Mutational series of an antibody Fv against a bacterial Novel toxin 17 domain-containing protein

The target was a bacterial Novel toxin 17 domain-containing protein, possibly a single domain of it. Its sequence: MRAAGPGEEFGLPNQGRIRYVPPKGYNPANPLPRGRNGGYVDRFGNEWTVGPSRTEGHPFEWDVQLSRQGREKIGWLSRDNRHVNVDPFGEVTHR

The binder was an antibody Fv with heavy and light variable domains. Its starting sequence: VH: QITLKESGPTLVKPTQTLTLTCTFSGFNSDTDPLFISWIRQPPGKALEWLALIINDDLTDNNPSLKSRLTVTKDTSKNQVVLTMTNMDPVDTATYYCARSRGSFAFGYWGQGTLVTVSS VL: DIQMTQSPSSLSTSVGDRVTITCRASQGISIYVAWYQQKPGKAPKLLIYEASRLQSGVASRFSGSGSGTDFTFTISSLQPEDVATYFCQQYRLAPFTFGQGTKLEIK

The two are predicted to dock like this:
């Protein structure tokens, strides 16, 4: 019924506590916006990059580098107020 | 739209090393991450997930097969390669490469290749 | 590893009947279950993911439900082309694991 979200084909979480939301006005005919580290930029300016996971059973995790706006929303989930690690299902892992 | 096709030998002797290649197309690596898994199915039995490669080098192997598996990507081609050492008759199966959709639900599959391990 | 126990192992029923297949996970997996159809000699085809989301291009007579450990797959009105083997799969934790399958036949 509902089509897959624009990040779903890339493994970006569409559920869970922390989800990837594309920037306002994103046109699905275009590639997802990329940041300076080659990661995917979300609505709040955070940059999502694929990285290894230390969590058993998770093949990878997202390293989410927080923007100023991102820190206001979810900075409390981060040990360094700069990064949040998110598993493939949108749940925060350690750090 | 992405397509995938497995290639490699169909008959392998016990103790030999199997090398299978997954060739894919319809994928833009500049814009899309590559999530390719190898999955096998022994005749009449359940599917078994073997390994995953993400992009060029992030890999994860089924621990039940320990160090028998290596997955690599040929950086100059749209190919992912599975190497499986010390083949045994119990490894006889149809081998698939598949692209995950979302978080490891597999929406795109190759046609599969039957590999028979016998003396 | 998470075991997926599927039932029944086989089922024979009539065109137009409602078909129900269940899977139980050996531990909680939230909604991270997929359902596949496989015809002889063919690769599996993804029908349902996230327990209840219909894959694009899949007929609406297929549906899924459940969360936690207990999951159900339903064909609301069986069609002749639905003769196949059906599998569940968990993808909450690697290694990702599959049920043994349910062979569906028409009487």
């Amino acid at each position: 019924m509902r089509a897959a979200g624009p990040g779903e084909e890339f493994g970006l979480p569409n559920q869970g506590r922390i989800r990837y939301v594309p920037p306002k006005g994103y046109n699905p005919a275009n590639p997802l916006p990329r940041g300076r580290n080659g990661g995917y930029v979300d609505r709040f300016g955070n940059e999502w990059t694929v990285g290894p996971s230390r969590t058993e059973g998770h093949p990878f995790e997202w390293d989410v580098q927080l923007s100023r706006q991102g820190r206001e929303k979810i900075g409390w989930l981060s040990r360094d107020n700069r990064h949040v690690n998110v598993d493939p299902f949108g749940e925060v892992t350690h750090r | 739209q992405i397509t995938l096709k497995e290639s490699g030998p169909t008959l392998v002797k016990p103790t030999q090393t199997l090398t299978l290649t997954c060739t894919f197309s319809g994928f833009n690596s500049d814009t899309d991450p590559l999530f390719i898994s190898w999955i096998r199915q022994p005749p009449g039995k359940a599917l078994e997930w073997l390994a995953l490669i993400i992009n060029d080098d992030l890999t994860d192997n089924n621990p039940s097969l320990k160090s028998r598996l290596t997955v690599t990507k040929d950086t100059s081609k749209n190919q992912v390669v599975l190497t499986m050492t010390n083949m045994d008759p119990v490894d006889t199966a149809t081998y698939y490469c598949a692209r995950s959709r979302g978080s490891f639900a597999f929406g795109y599959w190759g046609q599969g290749t039957l590999v028979t391990v016998s003396s | 590893d998470i075991q997926m126990t599927q039932s029944p192992s086989s089922l024979s029923t009539s065109v137009g009947d409602r078909v129900t297949i269940t899977c139980r996970a050996s531990q909680g997996i939230s909604i991270y279950v997929a359902w596949y159809q496989q015809k002889p000699g063919k690769a599996p085809k993804l029908l349902i993911y996230e327990a209840s989301r219909l894959q694009s291009g899949v007929a609406s007579r297929f549906s899924g439900s459940g969360s936690g450990t207990d999951f159900t797959f339903t064909i609301s009105s069986l069609q002749p082309e639905d003769v196949a083997t059906y599998f569940c799969q968990q993808y909450r934790l690697a290694p990702f694991t599959f049920g043994q399958g349910t062979k569906l036949e028409i009487k």

The site lay mostly on loops. The target presented nonpolar surface at Phe10, Pro59, Phe60 and Phe89, an acidic pair at Glu8 and Glu9, and polar groups including Gln15 and Arg34. Numbering ran sequentially along each chain and did not follow an antibody scheme. All structures and binding effects were computed, and none was measured. Each variant was compared with the parent sequence, the best design up to that point.

1. With light Ile31 to Gln applied, predicted binding was maintained. In CDR-L1, the isoleucine had only grazed target Gln15, whereas the glutamine formed a hydrogen bond to it. Such amide pairs replace bonds to water, which may explain the lack of a net gain. The parent sequence was kept.

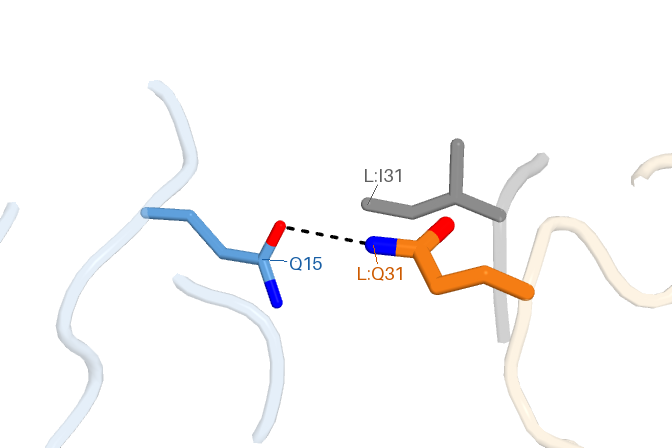
Light Ile31 to Gln beside target Gln15, with the old side chain in gray, the new one in orange and the target in blue. These views use one predicted model apiece and draw its polar contacts as dashes; the text follows the consensus of the predictions, so the two can differ.

2. The next mutation, heavy Arg101 to Ile, tightened the modelled hold on the target. This CDR-H3 arginine had made only glancing contact with target Ala4 and Glu9, with no salt bridge. Isoleucine packed against Glu9, and heavy Tyr108 gained a hydrogen bond to the same residue. Heavy Ile54 and Leu58 also picked up packing on target Val50 and Gly51, while heavy Asp30 lost a backbone hydrogen bond to target Arg34. A compact side chain probably fitted the glutamate's aliphatic stem better than a long, mobile one. This variant became the parent sequence.

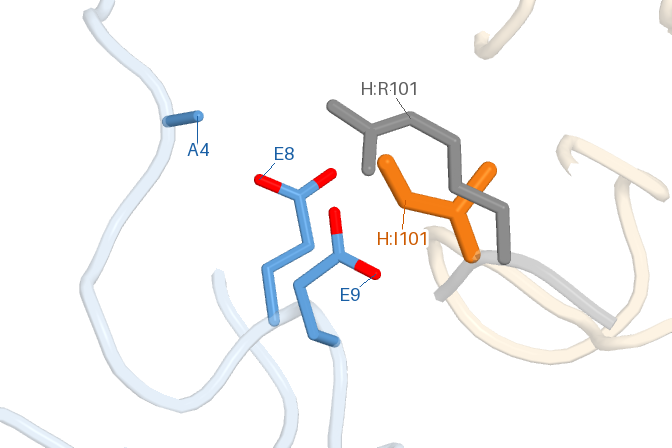
Heavy Arg101 to Ile with target Ala4, Glu8 and Glu9.

3. For heavy Arg99 to Tyr, the computed effect on binding was null. Both CDR-H3 residues hydrogen-bonded to the backbone of target Glu9, but tyrosine replaced the salt bridge to that residue with packing. Among other shifts, heavy Asp32 gained polar contacts with target Arg34 and Tyr40, and heavy Thr31 lost its backbone bond to Tyr40. Gains and losses apparently balanced, and Arg99 stayed.

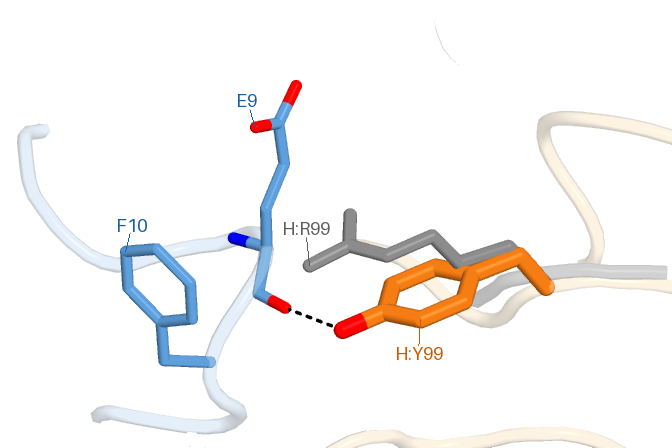
Heavy Arg99 to Tyr with target Glu9 and Phe10.

4. Heavy Ile101 to Val could be regarded as neutral for predicted binding. Valine still rested against target Glu9, and heavy Phe104 gained contact with target Phe89. Either branched aliphatic residue seemed sufficient here. The parent sequence retained isoleucine.

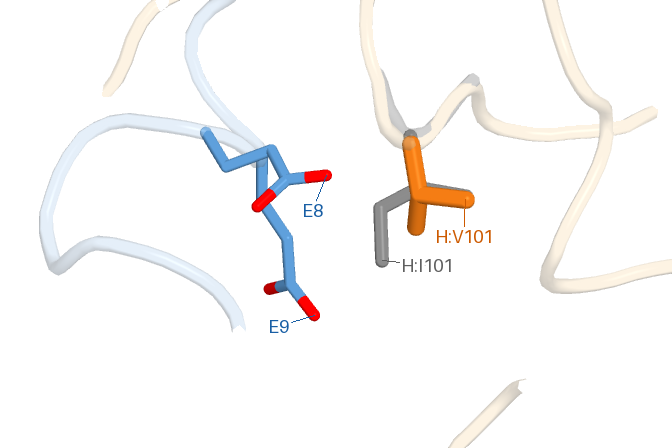
Heavy Ile101 to Val with target Glu8 and Glu9.

5. Light Tyr32 to Asn left the modelled complex about as stable as before. Like the tyrosine, the CDR-L1 asparagine lay against target Phe89, and it added a hydrogen bond to target Gln15. Light Glu50, Arg53 and Arg92 lost hydrogen bonds to target Gln15, Arg2 and His58 respectively, perhaps offsetting that addition. The mutation was not carried forward.

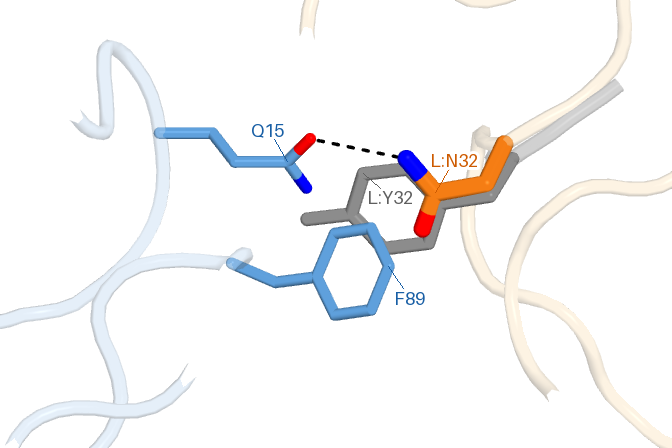
Light Tyr32 to Asn with target Gln15 and Phe89.

6. Heavy Ser103 to Pro was a predicted improvement. The CDR-H3 serine had hydrogen-bonded to the backbone of target Pro88 and touched Phe89. Proline gave up that bond but packed across target Gly11, Phe60 and Phe89. Neighbouring heavy Phe104 also reached Phe89, while light Glu50 lost its bond to target Gln15. The nonpolar ring likely suited this aromatic patch and may have stiffened the loop. This variant became the parent sequence.

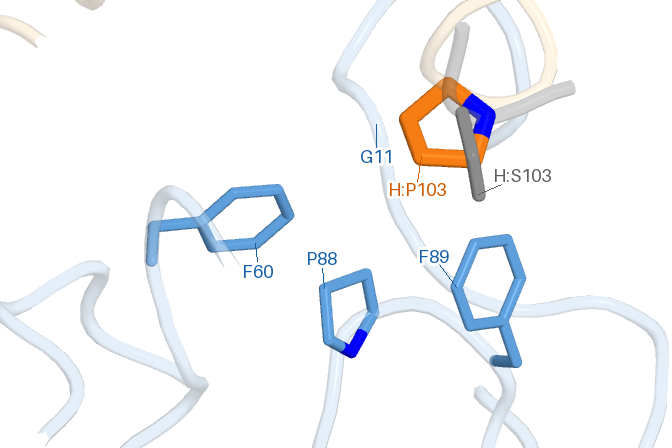
Heavy Ser103 to Pro with target Gly11, Phe60, Pro88 and Phe89.

7. With heavy Leu58 to Tyr in place, expected binding was reduced. The CDR-H2 leucine had covered target Gly51, Pro52 and Phe60; tyrosine kept the first two but exchanged Phe60 for Val50. Heavy Pro103 also traded target Phe60 for Pro88, and the CDR-L2 contacts rearranged. The larger ring may have disturbed the fit around Phe60. Leucine was retained.

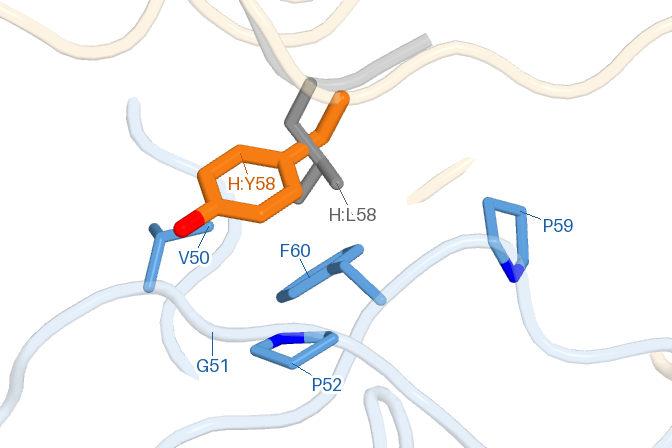
Heavy Leu58 to Tyr with target Val50, Gly51, Pro52, Pro59 and Phe60.

8. The mutation light Ala94 to Trp made the computed hold on the target far looser. Tryptophan preserved the CDR-L3 alanine's backbone hydrogen bond and packing with target Gly57, and added contact with Pro59. In the heavy chain, however, Pro103 lost target Gly11 and Phe60 while gaining Pro88, and Phe104 lost target Phe89. The bulky indole may have unseated CDR-H3, although these contacts did not fully explain so large a drop. Alanine stayed.

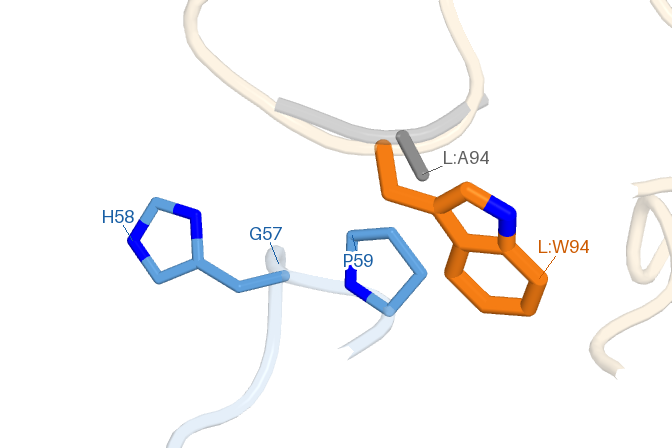
Light Ala94 to Trp with target Gly57, His58 and Pro59.

9. Light Arg53 to Lys had essentially no predicted effect on binding. In CDR-L2, lysine kept the salt bridge to target Glu8 but lost arginine's hydrogen bonds to the backbone of target Arg2 and Ala3, along with packing on Ala4. Light Glu50 also lost its salt bridge to Arg2. Relief of the like-charge approach to Arg2 may have compensated. The parent sequence was unchanged.

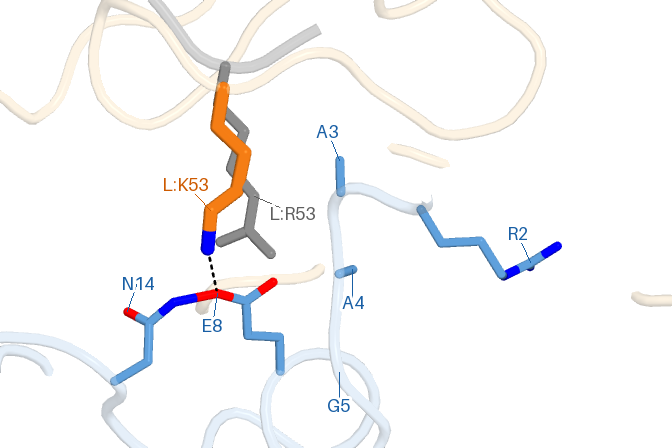
Light Arg53 to Lys with target Arg2, Ala3, Ala4, Gly5, Glu8 and Asn14.

10. Heavy Asp30 to Ser amounted to a neutral mutation for modelled binding. The CDR-H1 aspartate had leaned on target Pro31, while serine made no persistent contact, and light Arg53 lost its packing on target Ala4. Those contacts presumably contributed little. Aspartate was kept.

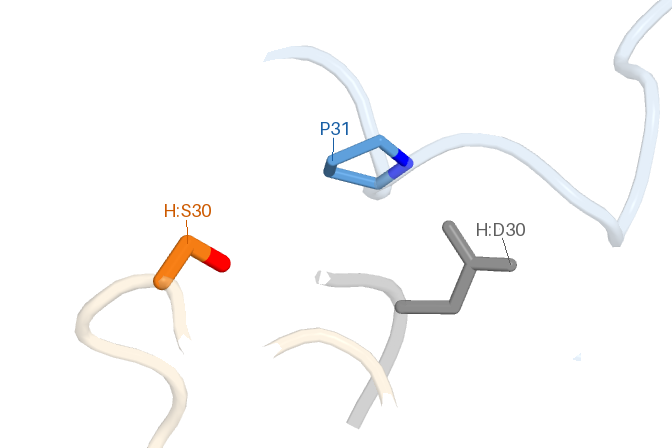
Heavy Asp30 to Ser near target Pro31, with the old binder laid onto the new pose.

11. Light Glu50 to Ser left the predicted stability of the complex about the same. The CDR-L2 glutamate had formed a salt bridge with target Arg2 but also sat near the negative charge of target Glu8. Serine had no lasting contact, so an attraction and a repulsion disappeared together and may have cancelled. The mutation was not adopted.

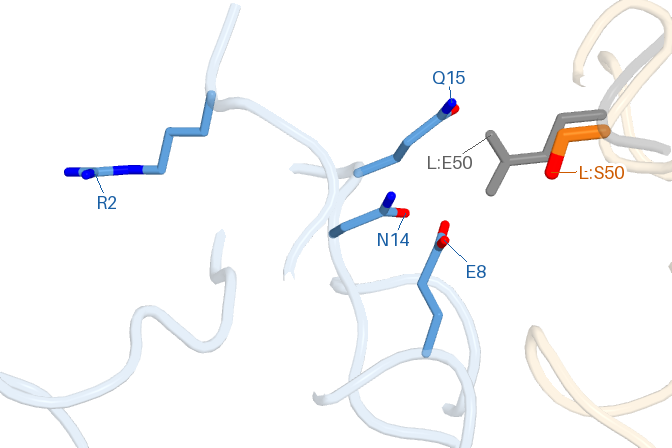
Light Glu50 to Ser with target Arg2, Glu8, Asn14 and Gln15.

12. Heavy Pro103 to Gly was a predicted impairment. Glycine retained none of proline's packing on target Gly11, Phe60 and Phe89, though light Glu50 regained its hydrogen bond to target Gln15. Lost nonpolar contact and a more flexible loop were both plausible causes. Proline remained in the parent sequence.

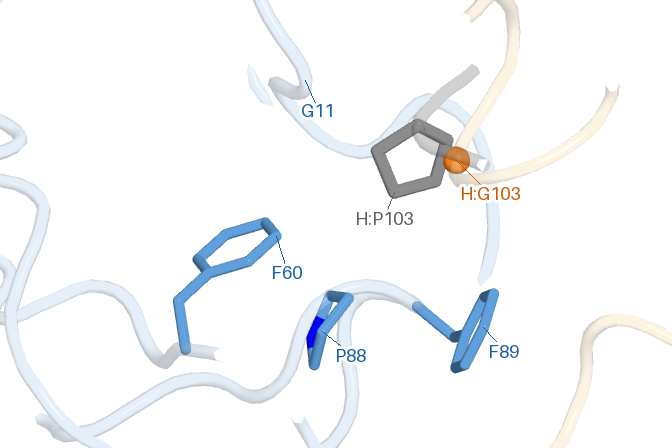
Heavy Pro103 to Gly with target Gly11, Phe60, Pro88 and Phe89.

13. With heavy Pro103 to Arg applied, computed binding was reduced. Arginine hydrogen-bonded to target Asn14 and the Pro88 backbone and lay along Pro88 and Phe89, but gave up Gly11 and Phe60. Heavy Phe35 lost target Gly11, heavy Arg99 lost its bond to the target Glu9 backbone, and light Tyr91 lost target Phe89. Together with the serine and glycine results, this suggested that compact, rigid packing mattered more here than hydrogen bonding. Proline was again kept.

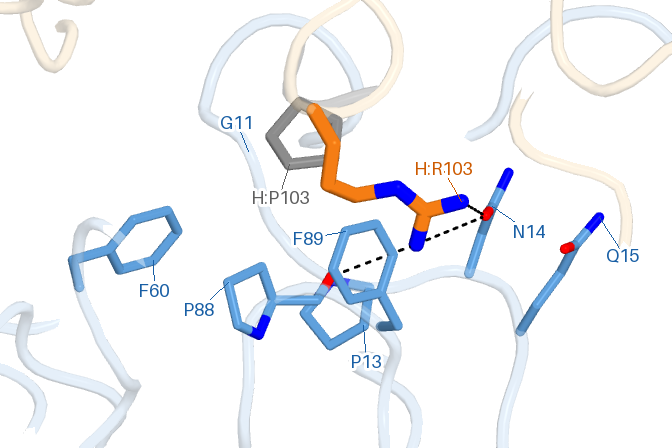
Heavy Pro103 to Arg with target residues including Gly11, Asn14, Phe60, Pro88 and Phe89.

14. After heavy Phe35 to Met, the modelled hold was neither tighter nor looser. The CDR-H1 phenylalanine had contacted target Phe10, Gly11 and Phe60, whereas methionine reached only Phe60, which apparently sufficed. Heavy Pro103 lost its own Phe60 contact, so that loss alone was unlikely to explain variants 7 and 8. Phenylalanine stayed.

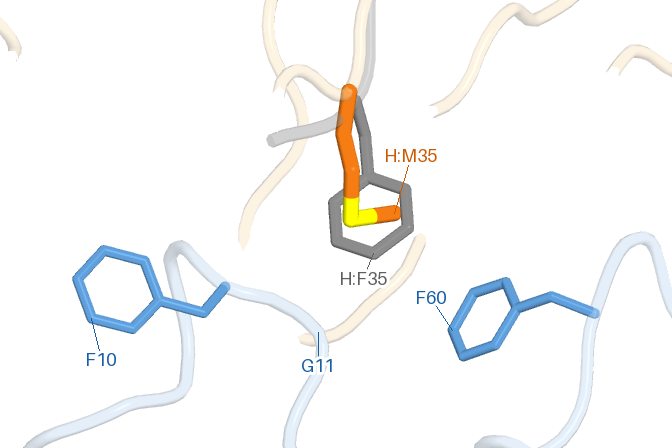
Heavy Phe35 to Met with target Phe10, Gly11 and Phe60.

15. For light Arg53 to Phe, the expected effect on binding was null. The ring lay against target Arg2, Ala3 and Ala4, without arginine's backbone hydrogen bonds, its salt bridge to target Glu8 or its repulsion from Arg2. Since lysine had also been tolerated, this position did not appear to require one chemistry. Arginine was retained.

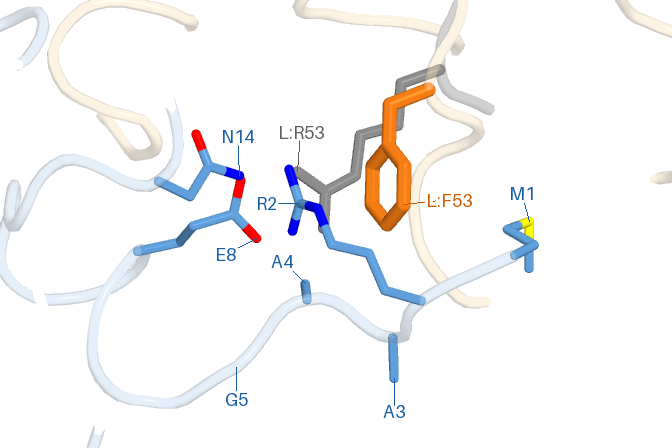
Light Arg53 to Phe with target Met1 through Gly5, Glu8 and Asn14.

16. Heavy Asn55 to Thr counted as an upgrade to predicted binding. Both CDR-H2 residues merely brushed target Val50, so direct contact did not explain the result. Elsewhere, heavy Ile54 gained packing on target Pro59, heavy Asp32 bonded to target Tyr40 and light Glu50 to target Gln15, while light Arg53 lost target Ala4. Threonine may have acted indirectly by adjusting the loop. The mutation was carried forward.

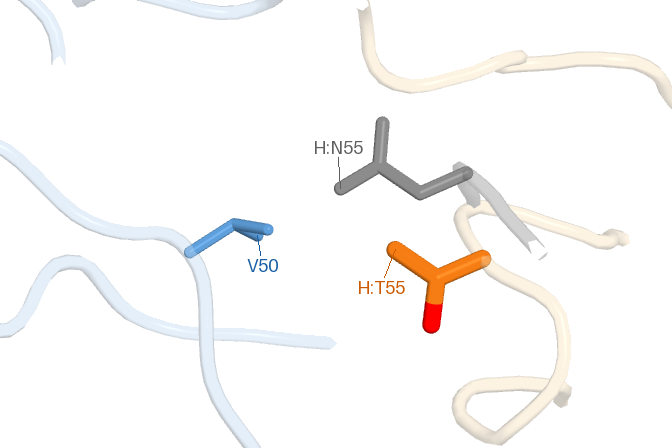
Heavy Asn55 to Thr with target Val50.

Variant 16 was the best design overall, combining heavy Arg101 to Ile, Ser103 to Pro and Asn55 to Thr. It ranked far above the starting sequence in the predictions, and its interface was modelled with confidence. Its sequence: VH: QITLKESGPTLVKPTQTLTLTCTFSGFNSDTDPLFISWIRQPPGKALEWLALIITDDLTDNNPSLKSRLTVTKDTSKNQVVLTMTNMDPVDTATYYCARSIGPFAFGYWGQGTLVTVSS VL: DIQMTQSPSSLSTSVGDRVTITCRASQGISIYVAWYQQKPGKAPKLLIYEASRLQSGVASRFSGSGSGTDFTFTISSLQPEDVATYFCQQYRLAPFTFGQGTKLEIK

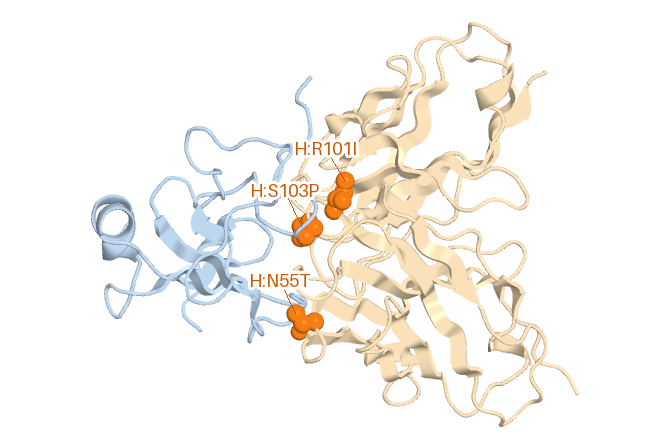
The whole final complex, with the target in pale blue, the binder in pale orange and the side chains that differ from the start as orange spheres.

Overall, the predictions favored close nonpolar packing around target Pro59, Phe60 and Phe89, supplied by heavy Phe35, Ile54, Pro103 and Phe104 and light Tyr32, Tyr91 and Phe96. Of these, heavy Ile54 and Phe104 and light Tyr91 and Phe96 were never varied, so their roles were inferred from contacts alone. In the heavy chain, the preferred residues were proline at 103, isoleucine or valine at 101 against target Glu9, leucine over tyrosine at 58, and threonine over asparagine at 55. Heavy position 99 accepted arginine or tyrosine, both bonding to the target Glu9 backbone, and heavy 35 accepted phenylalanine or methionine. Light position 94 favored a small side chain where its backbone met target Gly57. Light 31, 32, 50 and 53 and heavy 30 tolerated the mutations tried, with no predicted gain from added hydrogen bonds. The predictions argued against serine, glycine or arginine at heavy 103, arginine at heavy 101 despite the nearby acidic residues, tyrosine at heavy 58 and, most strongly, the bulk of tryptophan at light 94.